Design review of a minibinder against a PadR family transcriptional regulator

The target is a DNA-binding PadR family transcriptional regulator from Bacillota: MATDISKDLIRGHTDTIVLNILAQGDSYGYQIAKTVRMLSQNQYEINEATLYTIFRRLTKADAIESYWGDESQGSRRKYYHITNAGQTMLTDAQAAWDFAKVVIDELVTGQVPNPSGKPNVKVAGDEEI

The starting design is a 63-residue minibinder: NALEWFIRAVRNLIEAFIEEARRVGPSGLEEAVKEFFETLEDILEEYEYRLRQELREEAAAAQ

Backbone model:
Amino acid sequence: MATDISKDLIRGHTDTIVLNILAQGDSYGYQIAKTVRMLSQNQYEINEATLYTIFRRLTKADAIESYWGDESQGSRRKYYHITNAGQTMLTDAQAAWDFAKVVIDELVTGQVPNPSGKPNVKVAGDEEI
Amino acid sequence: NALEWFIRAVRNLIEAFIEEARRVGPSGLEEAVKEFFETLEDILEEYEYRLRQELREEAAAAQ
């Protein structure tokens, strides 16, 4: 029985995944799809319709830009480059993910990662008398 | 090969379009159609590139 990661779970993160790959260097659609499959250890394969839709969305947001490269007998391959705005978007998304993964794990498993969570200091109005 | 990739890409695009059109309904259909054709153009560009690459590799191997 084949096991794929849930499409609903990954869908909110595909923009971040593509930006992260482009942050490592300019690339093109076929190579990005191969990189996604490799990084997921073959657990996720992004299809072409989804990938090109992501490119258009990120381009409209000024997060990436495209250019033609690699001339070969009158045909060119479209490459994508992450912009400064795209890098900021990636950094923000990675930070949000780092926070969210802890919260989601606690909620899904019922675990409390800080068993010694003792608070206690007085809060506002404290005093030091 | 390029042809197999192209057939799969178009099939996936058609499925994605049907799903999106159903989700957005009549008020979102114009944008869904625009997205479909823009994605099809991207697929066609990559397909042409890969066909030309295959022909170039064939010519080089024949040398």
């Amino acid at each position: 029985m084949a096991t794929d990661i849930s499409k609903d779970l990954i869908r909110g993160h595909t923009d971040t995944i593509v930006l992260n790959i482009l942050a490592q260097g300019d690339s093109y659609g076929y190579q990005i799809a191969k990189t996604v499959r490799m990084l997921s250890q073959n657990q996720y394969e992004i299809n072409e319709a989804t990938l090109y839709t992501i490119f258009r969305r990120l381009t409209k947001a000024d997060a990436i830009e495209s250019y033609w490269g690699d001339e070969s007998q009158g045909s060119r391959r479209k490459y994508y480059h992450i912009t400064n705005a795209g890098q900021t978007m990636l950094t923000d998304a990675q930070a949000a993910w780092d926070f969210a993964k802890v919260v989601i794990d606690e909620l899904v498993t019922g675990q409390v990662p800080n068993p010694s969570g003792k608070p206690n200091v007085k809060v506002a109005g404290d005093e030091e008398i | 090969n390029a042809l197999e990739w192209f057939i799969r890409a178009v099939r996936n695009l058609i499925e994605a379009f049907i799903e999106e059109a159903r989700r957005v309904g009549p008020s979102g259909l114009e944008e869904a159609v625009k997205e479909f054709f823009e994605t099809l153009e991207d697929i066609l560009e990559e397909y042409e590139y890969r066909l030309r690459q295959e022909l170039r590799e064939e010519a080089a191997a024949a040398q």

The site spans a helical face of the target, which presents E48, A49, Y52, R56 and K60, and a loop running from S72 to R77, flanked by the strand residues W68 and K78. Binder helix 1 lies against target N47, E48 and A49. Binder helix 2 crosses target Y52, pairs a row of acidic side chains with target K60, R56, K78 and R77, and continues alongside the loop. All structures and binding effects described here are computed, not measured. Each trial mutates the parent sequence, meaning the best design up to that point, and is compared with it.

1. R52A removes a helix 2 arginine that hydrogen bonds to the backbone of target Q73 and rests against target S75. Taken alone, the variant is predicted to bind about as tightly as the parent sequence, which stays unchanged. The alanine only grazes target S75, and binder T39 loses its hydrogen bond to target R56. The arginine's contacts apparently add little in this background.

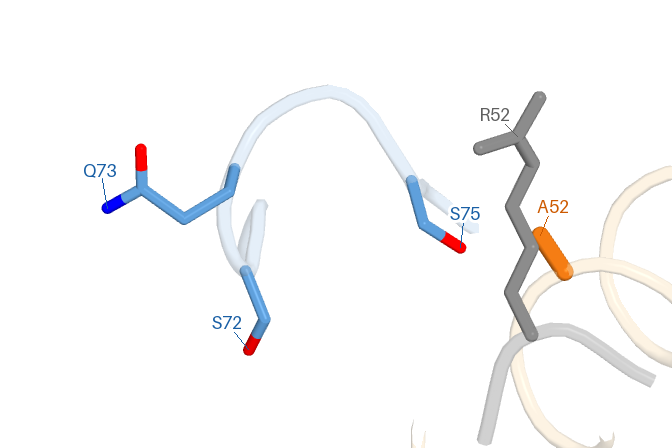
Close-up of R52A, with the old side chain in gray, the new one in orange and target S72, Q73 and S75 in blue. Throughout, dashed lines are the polar contacts of just the one model drawn; the text goes by what most predictions agree on, which may be fewer bonds.

2. Q53R replaces a helix 2 glutamine that has no consistent contact with the target. The predicted binding outlook is negative, and the mutation is dropped. The arginine cannot be placed reliably in the modelled complex, so the contacts offer no explanation.

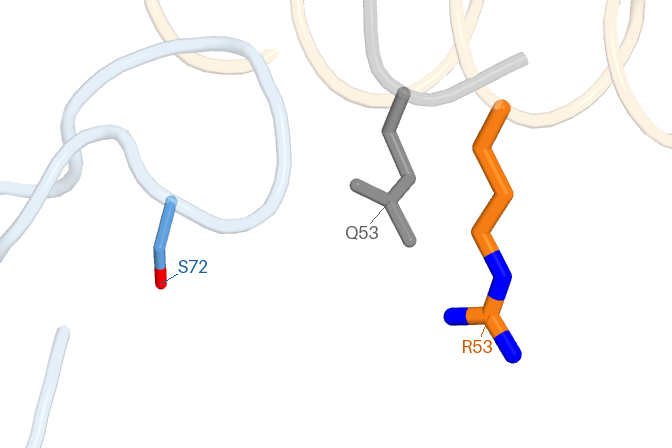
Q53R on the binder, shown with target S72.

3. A16I enlarges a helix 1 alanine that only just reaches target A49. In silico, the mutation should raise affinity for the target, and it joins the parent sequence. The isoleucine packs against target A49, T50 and T53, although binder T39 loses its hydrogen bond to target R56. Alanine and threonine both offer methyl groups, and the larger hydrophobic side chain probably buries a patch that was poorly covered.

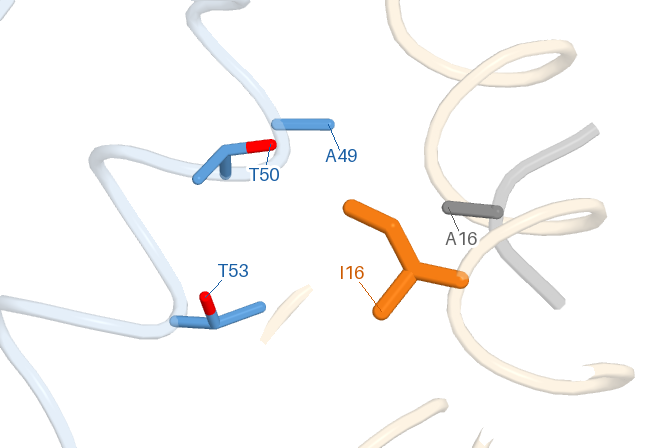
A16I beside target A49, T50 and T53.

4. R56A shortens the binder's own R56, which lies late in helix 2 against target Q73. For the binder in complex with the target, this is predicted to be a strongly affinity-enhancing change, and it is carried forward. The alanine keeps the contact with target Q73. Binder R52 now also packs against that residue, and binder Q53 gains hydrogen bonds to target S72, including its backbone. Removing the long side chain may let the loop settle against the neighboring binder residues.

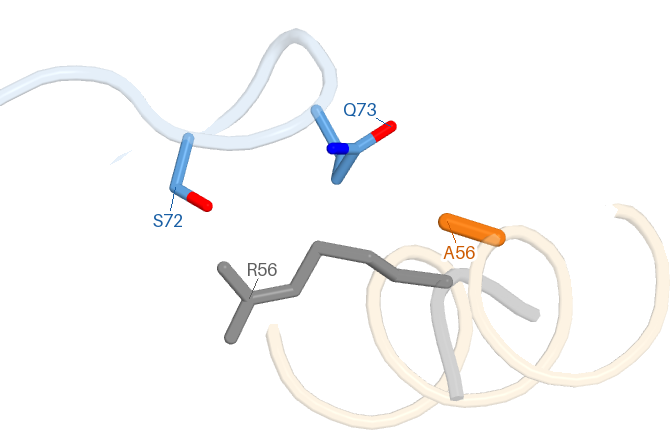
R56A on the binder, with target S72 and Q73.

5. Y49R replaces a helix 2 tyrosine that lies across target S75, R76 and R77. Taken alone, the variant is expected to bind far less tightly than the parent sequence, and it is set aside. No dependable geometry emerges for the arginine. Plausibly, a flexible, positively charged side chain is a poor substitute for a flat ring beside two target arginines.

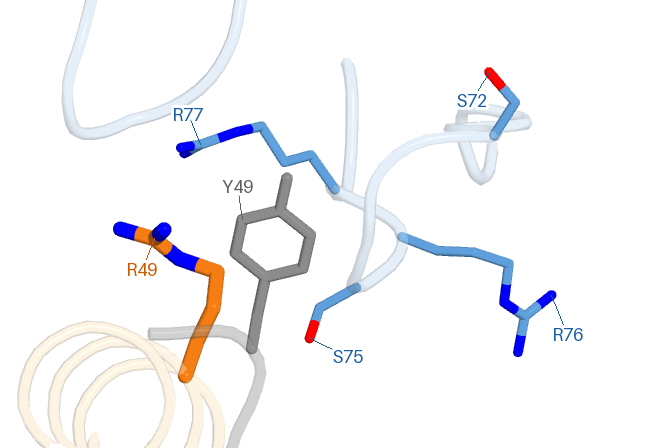
Y49R with target loop residues S72, S75, R76 and R77.

6. E46D shortens the helix 2 glutamate that forms a salt bridge with target R77. The computed binding outlook is strongly negative, so the glutamate stays. The position of the aspartate is uncertain. Since the mutation preserves the charge and removes only a methylene group, the salt bridge may depend on the reach of glutamate.

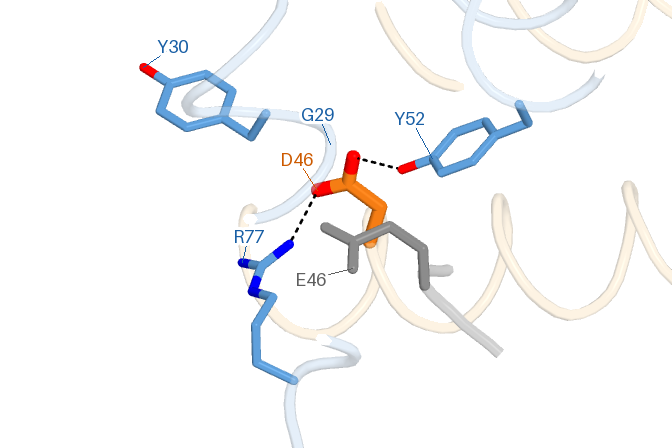
E46D among target G29, Y30, Y52 and R77.

7. E35L puts leucine in place of a helix 2 glutamate that forms salt bridges with target R56 and K60. In silico, this should lower affinity sharply, and it is not kept. The leucine leans on target R56 but cannot pair with its charge. Binder E38 also trades its salt bridge to that arginine for a backbone hydrogen bond, and binder E46 ends up near the like-charged target E48. The loss of charge pairing is the likely main cost.

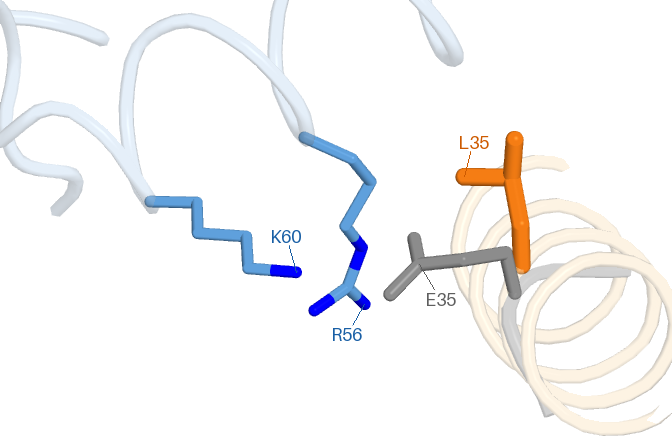
E35L next to target R56 and K60.

8. R52D reverses the charge of a binder arginine that now lies along target Q73, G74 and S75 and hydrogen bonds to the Q73 backbone. In the modelled complex this is an affinity-reducing change, and the parent sequence stands. The aspartate touches and hydrogen bonds to target S75 alone, while binder Q53 loses its hydrogen bonds to target S72. Alanine is tolerated here in trial 1, so either aspartate itself is unfavorable or the arginine matters more once R56A is present.

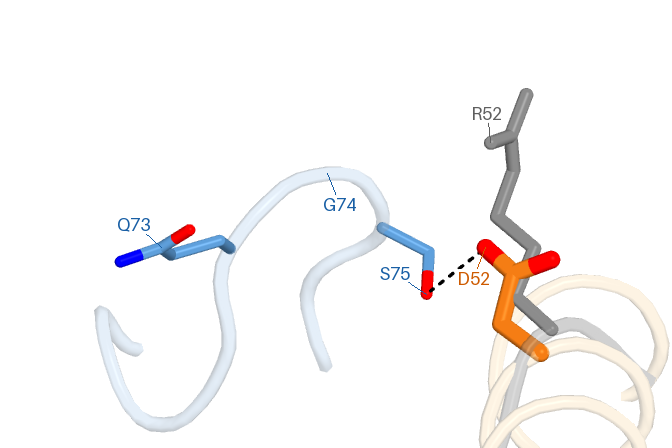
R52D alongside target Q73, G74 and S75.

9. Y49W puts a larger aromatic ring where the binder's tyrosine covers target S75, R76 and R77. On its own, the mutation is predicted to weaken binding greatly, and it is rejected. The tryptophan packs only against target R77, and binder R52 loses its hold on target Q73. Aromatic character alone seems insufficient, perhaps because the bulkier ring does not match the shape of the loop.

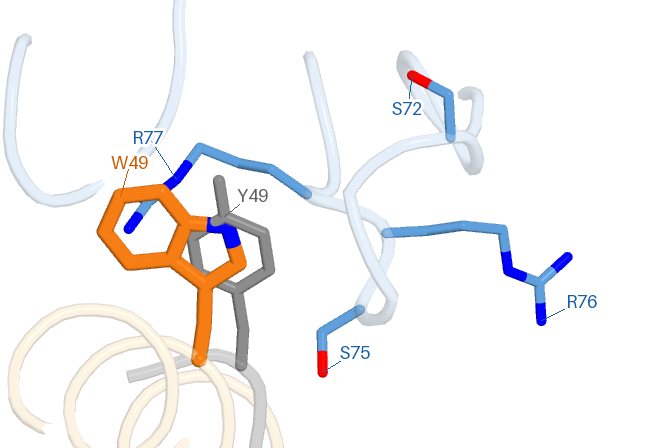
Y49W shown with target S72, S75, R76 and R77.

10. L13Y replaces a helix 1 leucine in light contact with target A49 and T53. The outlook for binding is computed to be negative, and leucine is retained. The tyrosine packs against target A49, but salt bridges disappear between binder E35 and target R56 and between binder E45 and target K78. The ring may gain its local contact at the price of shifting helix 2.

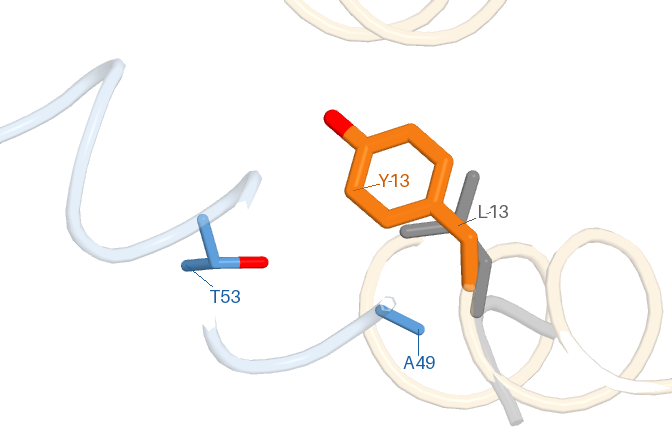
L13Y near target A49 and T53.

11. D42F removes a helix 2 aspartate that sits against target Y52 and forms a salt bridge with target K78. In silico, affinity should fall steeply, so the parent sequence is unchanged. The prediction gives no trustworthy placement for the phenylalanine. It cannot supply the salt bridge and may be too large for this central position, though both reasons are inferences.

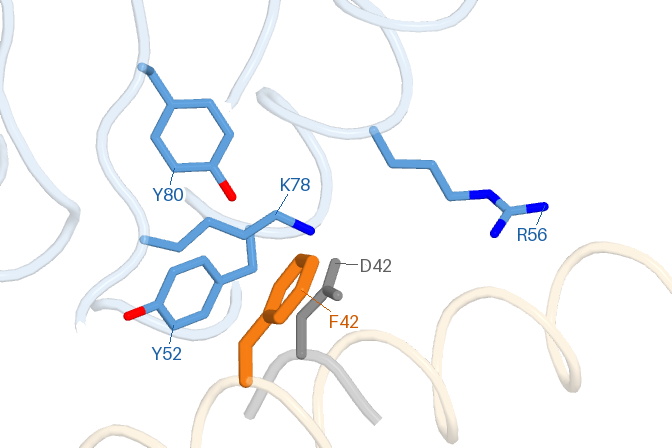
D42F among target Y52, R56, K78 and Y80.

12. E45H changes a helix 2 glutamate that contacts target W68 and pairs with target K78. For the bound complex, the change is predicted to enhance affinity, and it enters the parent sequence. The histidine stays against target W68 and exchanges the salt bridge for a hydrogen bond to the backbone of target R76. That bond to the loop may outweigh both the ion pair and a lost contact between binder T39 and target R56.

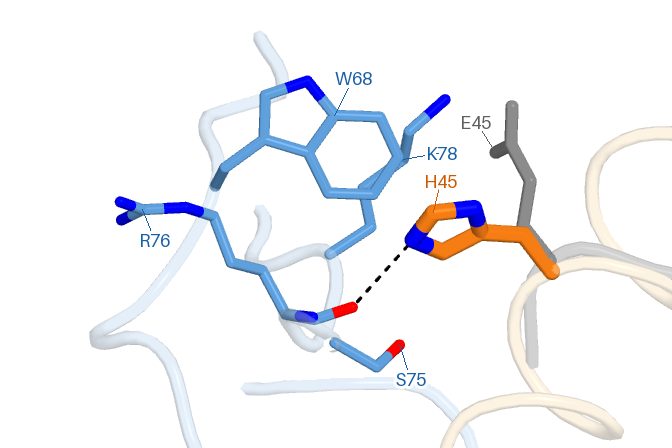
E45H with target W68, S75, R76 and K78.

13. A9V adds two methyl groups to a helix 1 alanine that merely brushes target A49. Taken alone, the variant is expected to bind more tightly than the parent sequence, and it takes over that role. The valine packs against target E48 and A49, while binder N12 loses a hydrogen bond to target N47. A modest increase in hydrophobic bulk probably fills a gap between helix 1 and the target.

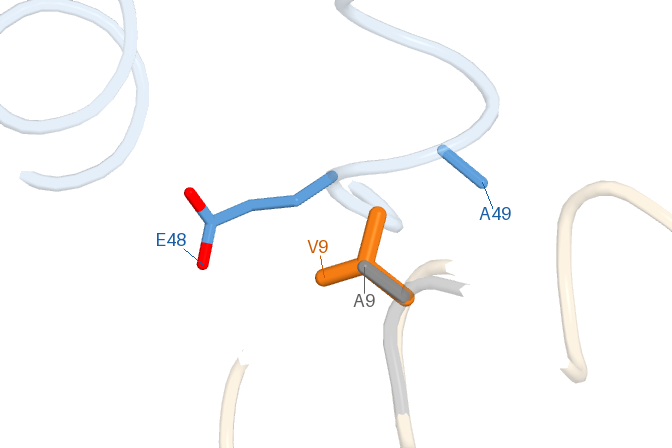
A9V beside target E48 and A49.

14. Y49G strips away the binder side chain that spans target S75, R76 and R77. The predicted binding outlook is strongly negative, and the tyrosine remains. Glycine scarcely reaches target S75. Binder R52 also loses its contacts with target Q73, and binder Q53 its hydrogen bond to the backbone of target S72. The ring appears to support the wider loop interface, and glycine may additionally loosen the helix.

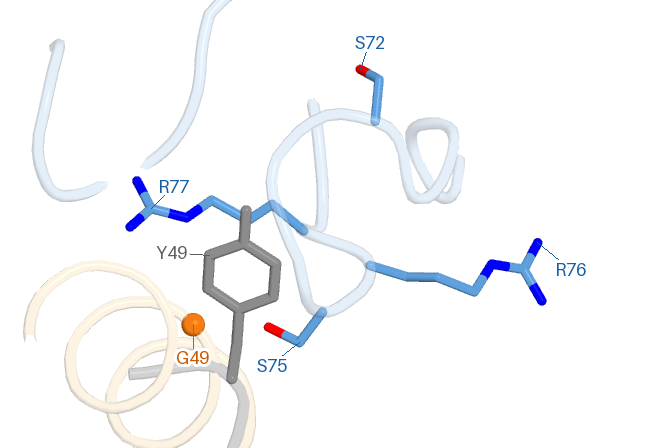
Y49G alongside target S72, S75, R76 and R77.

15. Y49D substitutes a short acidic side chain for the same tyrosine, which rests on target S75, R76 and R77. In silico, this should lower affinity by a large margin, and it is discarded. The aspartate makes only glancing contact with the two target arginines and forms no salt bridge with either. Binder R52 again lets go of target Q73, although binder R8 gains a salt bridge to target E48. Complementary charge seems unable to replace the tyrosine's packing.

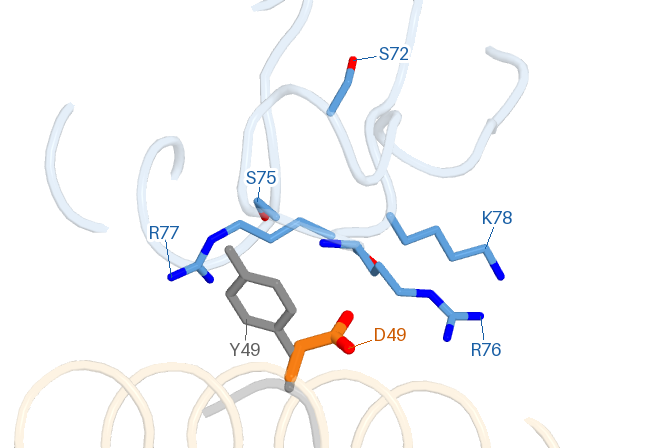
Y49D with target S72, S75, R76, R77 and K78.

16. H45N replaces the binder histidine that touches target W68 and hydrogen bonds to the backbone of target R76. In the modelled complex this is roughly an affinity-neutral change, and the parent sequence keeps histidine. Asparagine reproduces both contacts, which suggests that the backbone hydrogen bond matters more here than having a ring.

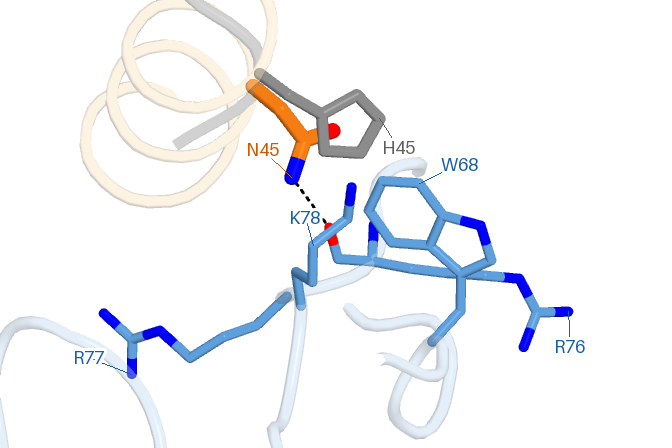
H45N near target W68, R76, R77 and K78.

17. L13F puts phenylalanine in place of the helix 1 leucine that skims target A49 and T53. By itself, the mutation is predicted to weaken binding relative to the parent sequence, and it is left out. The ring packs against target T53, while binder T39 loses its own contact with that residue. As with tyrosine, an aromatic side chain here seems to interfere with the seating of helix 2.

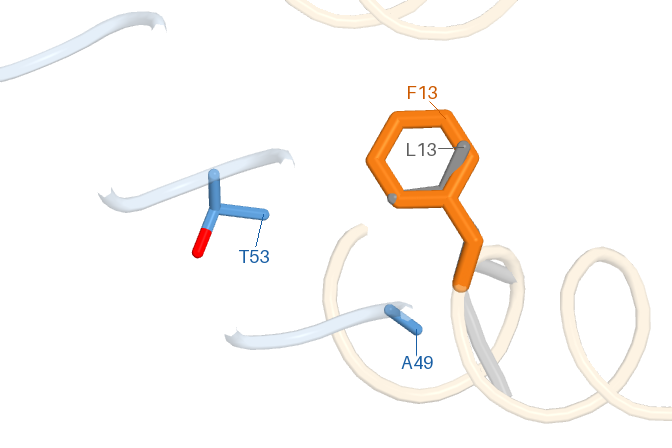
L13F next to target A49 and T53.

18. Q53R is now made in a parent sequence whose glutamine contacts target Q73 and hydrogen bonds to target S72, including its backbone. The computed binding outlook is about neutral, and glutamine stays. The arginine has only marginal contact with target S72 and Q73. The contacts do not explain why losing the hydrogen bonds costs so little, or why the result differs from trial 2. The outcome does caution against crediting the gain from R56A to those bonds alone.

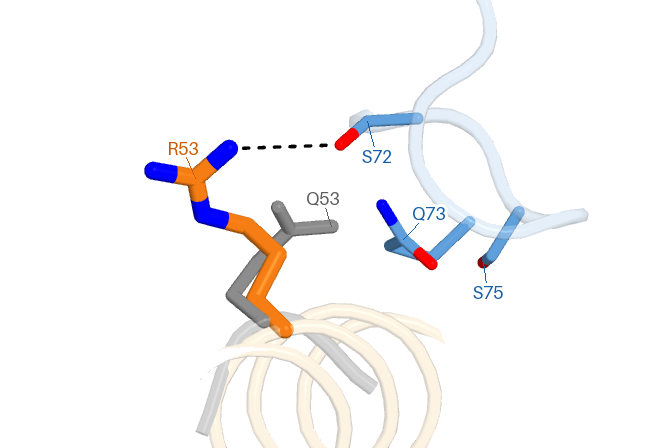
Q53R shown with target S72, Q73 and S75.

The best design overall carries A9V/A16I/E45H/R56A. It is predicted to bind far better than the starting design, and its interface is modelled with confidence.

Its sequence is: NALEWFIRVVRNLIEIFIEEARRVGPSGLEEAVKEFFETLEDILHEYEYRLRQELAEEAAAAQ

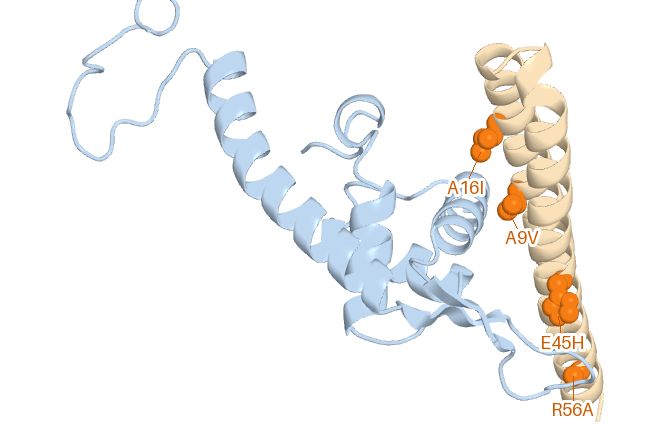
The whole final complex, with the target in pale blue, the binder in pale orange and the side chains of A9V/A16I/E45H/R56A as orange spheres.

On binder helix 1, the predictions favor branched aliphatic side chains: valine at position 9 against target E48 and A49, and isoleucine at position 16 against target A49, T50 and T53. Extra bulk does not help everywhere, since binder position 13 fares better with leucine than with tyrosine or phenylalanine.

Along helix 2, they favor acidic residues facing the target's basic ones. Binder E35 pairs with target R56 and K60, binder D42 with target K78, and binder E46 with target R77. The hydrophobic replacements E35L and D42F both carry large predicted penalties, as does the seemingly conservative E46D, so length appears to count as well as charge.

At the target loop, the predictions strongly favor tyrosine at binder position 49 over arginine, tryptophan, glycine or aspartate. Binder position 45 suits histidine or asparagine, either of which can touch target W68 while hydrogen bonding to the backbone of target R76, and binder position 56 does much better with alanine than with arginine. Binder R52 and Q53 are more forgiving, but aspartate at 52 is best avoided and arginine at 53 brings no predicted benefit.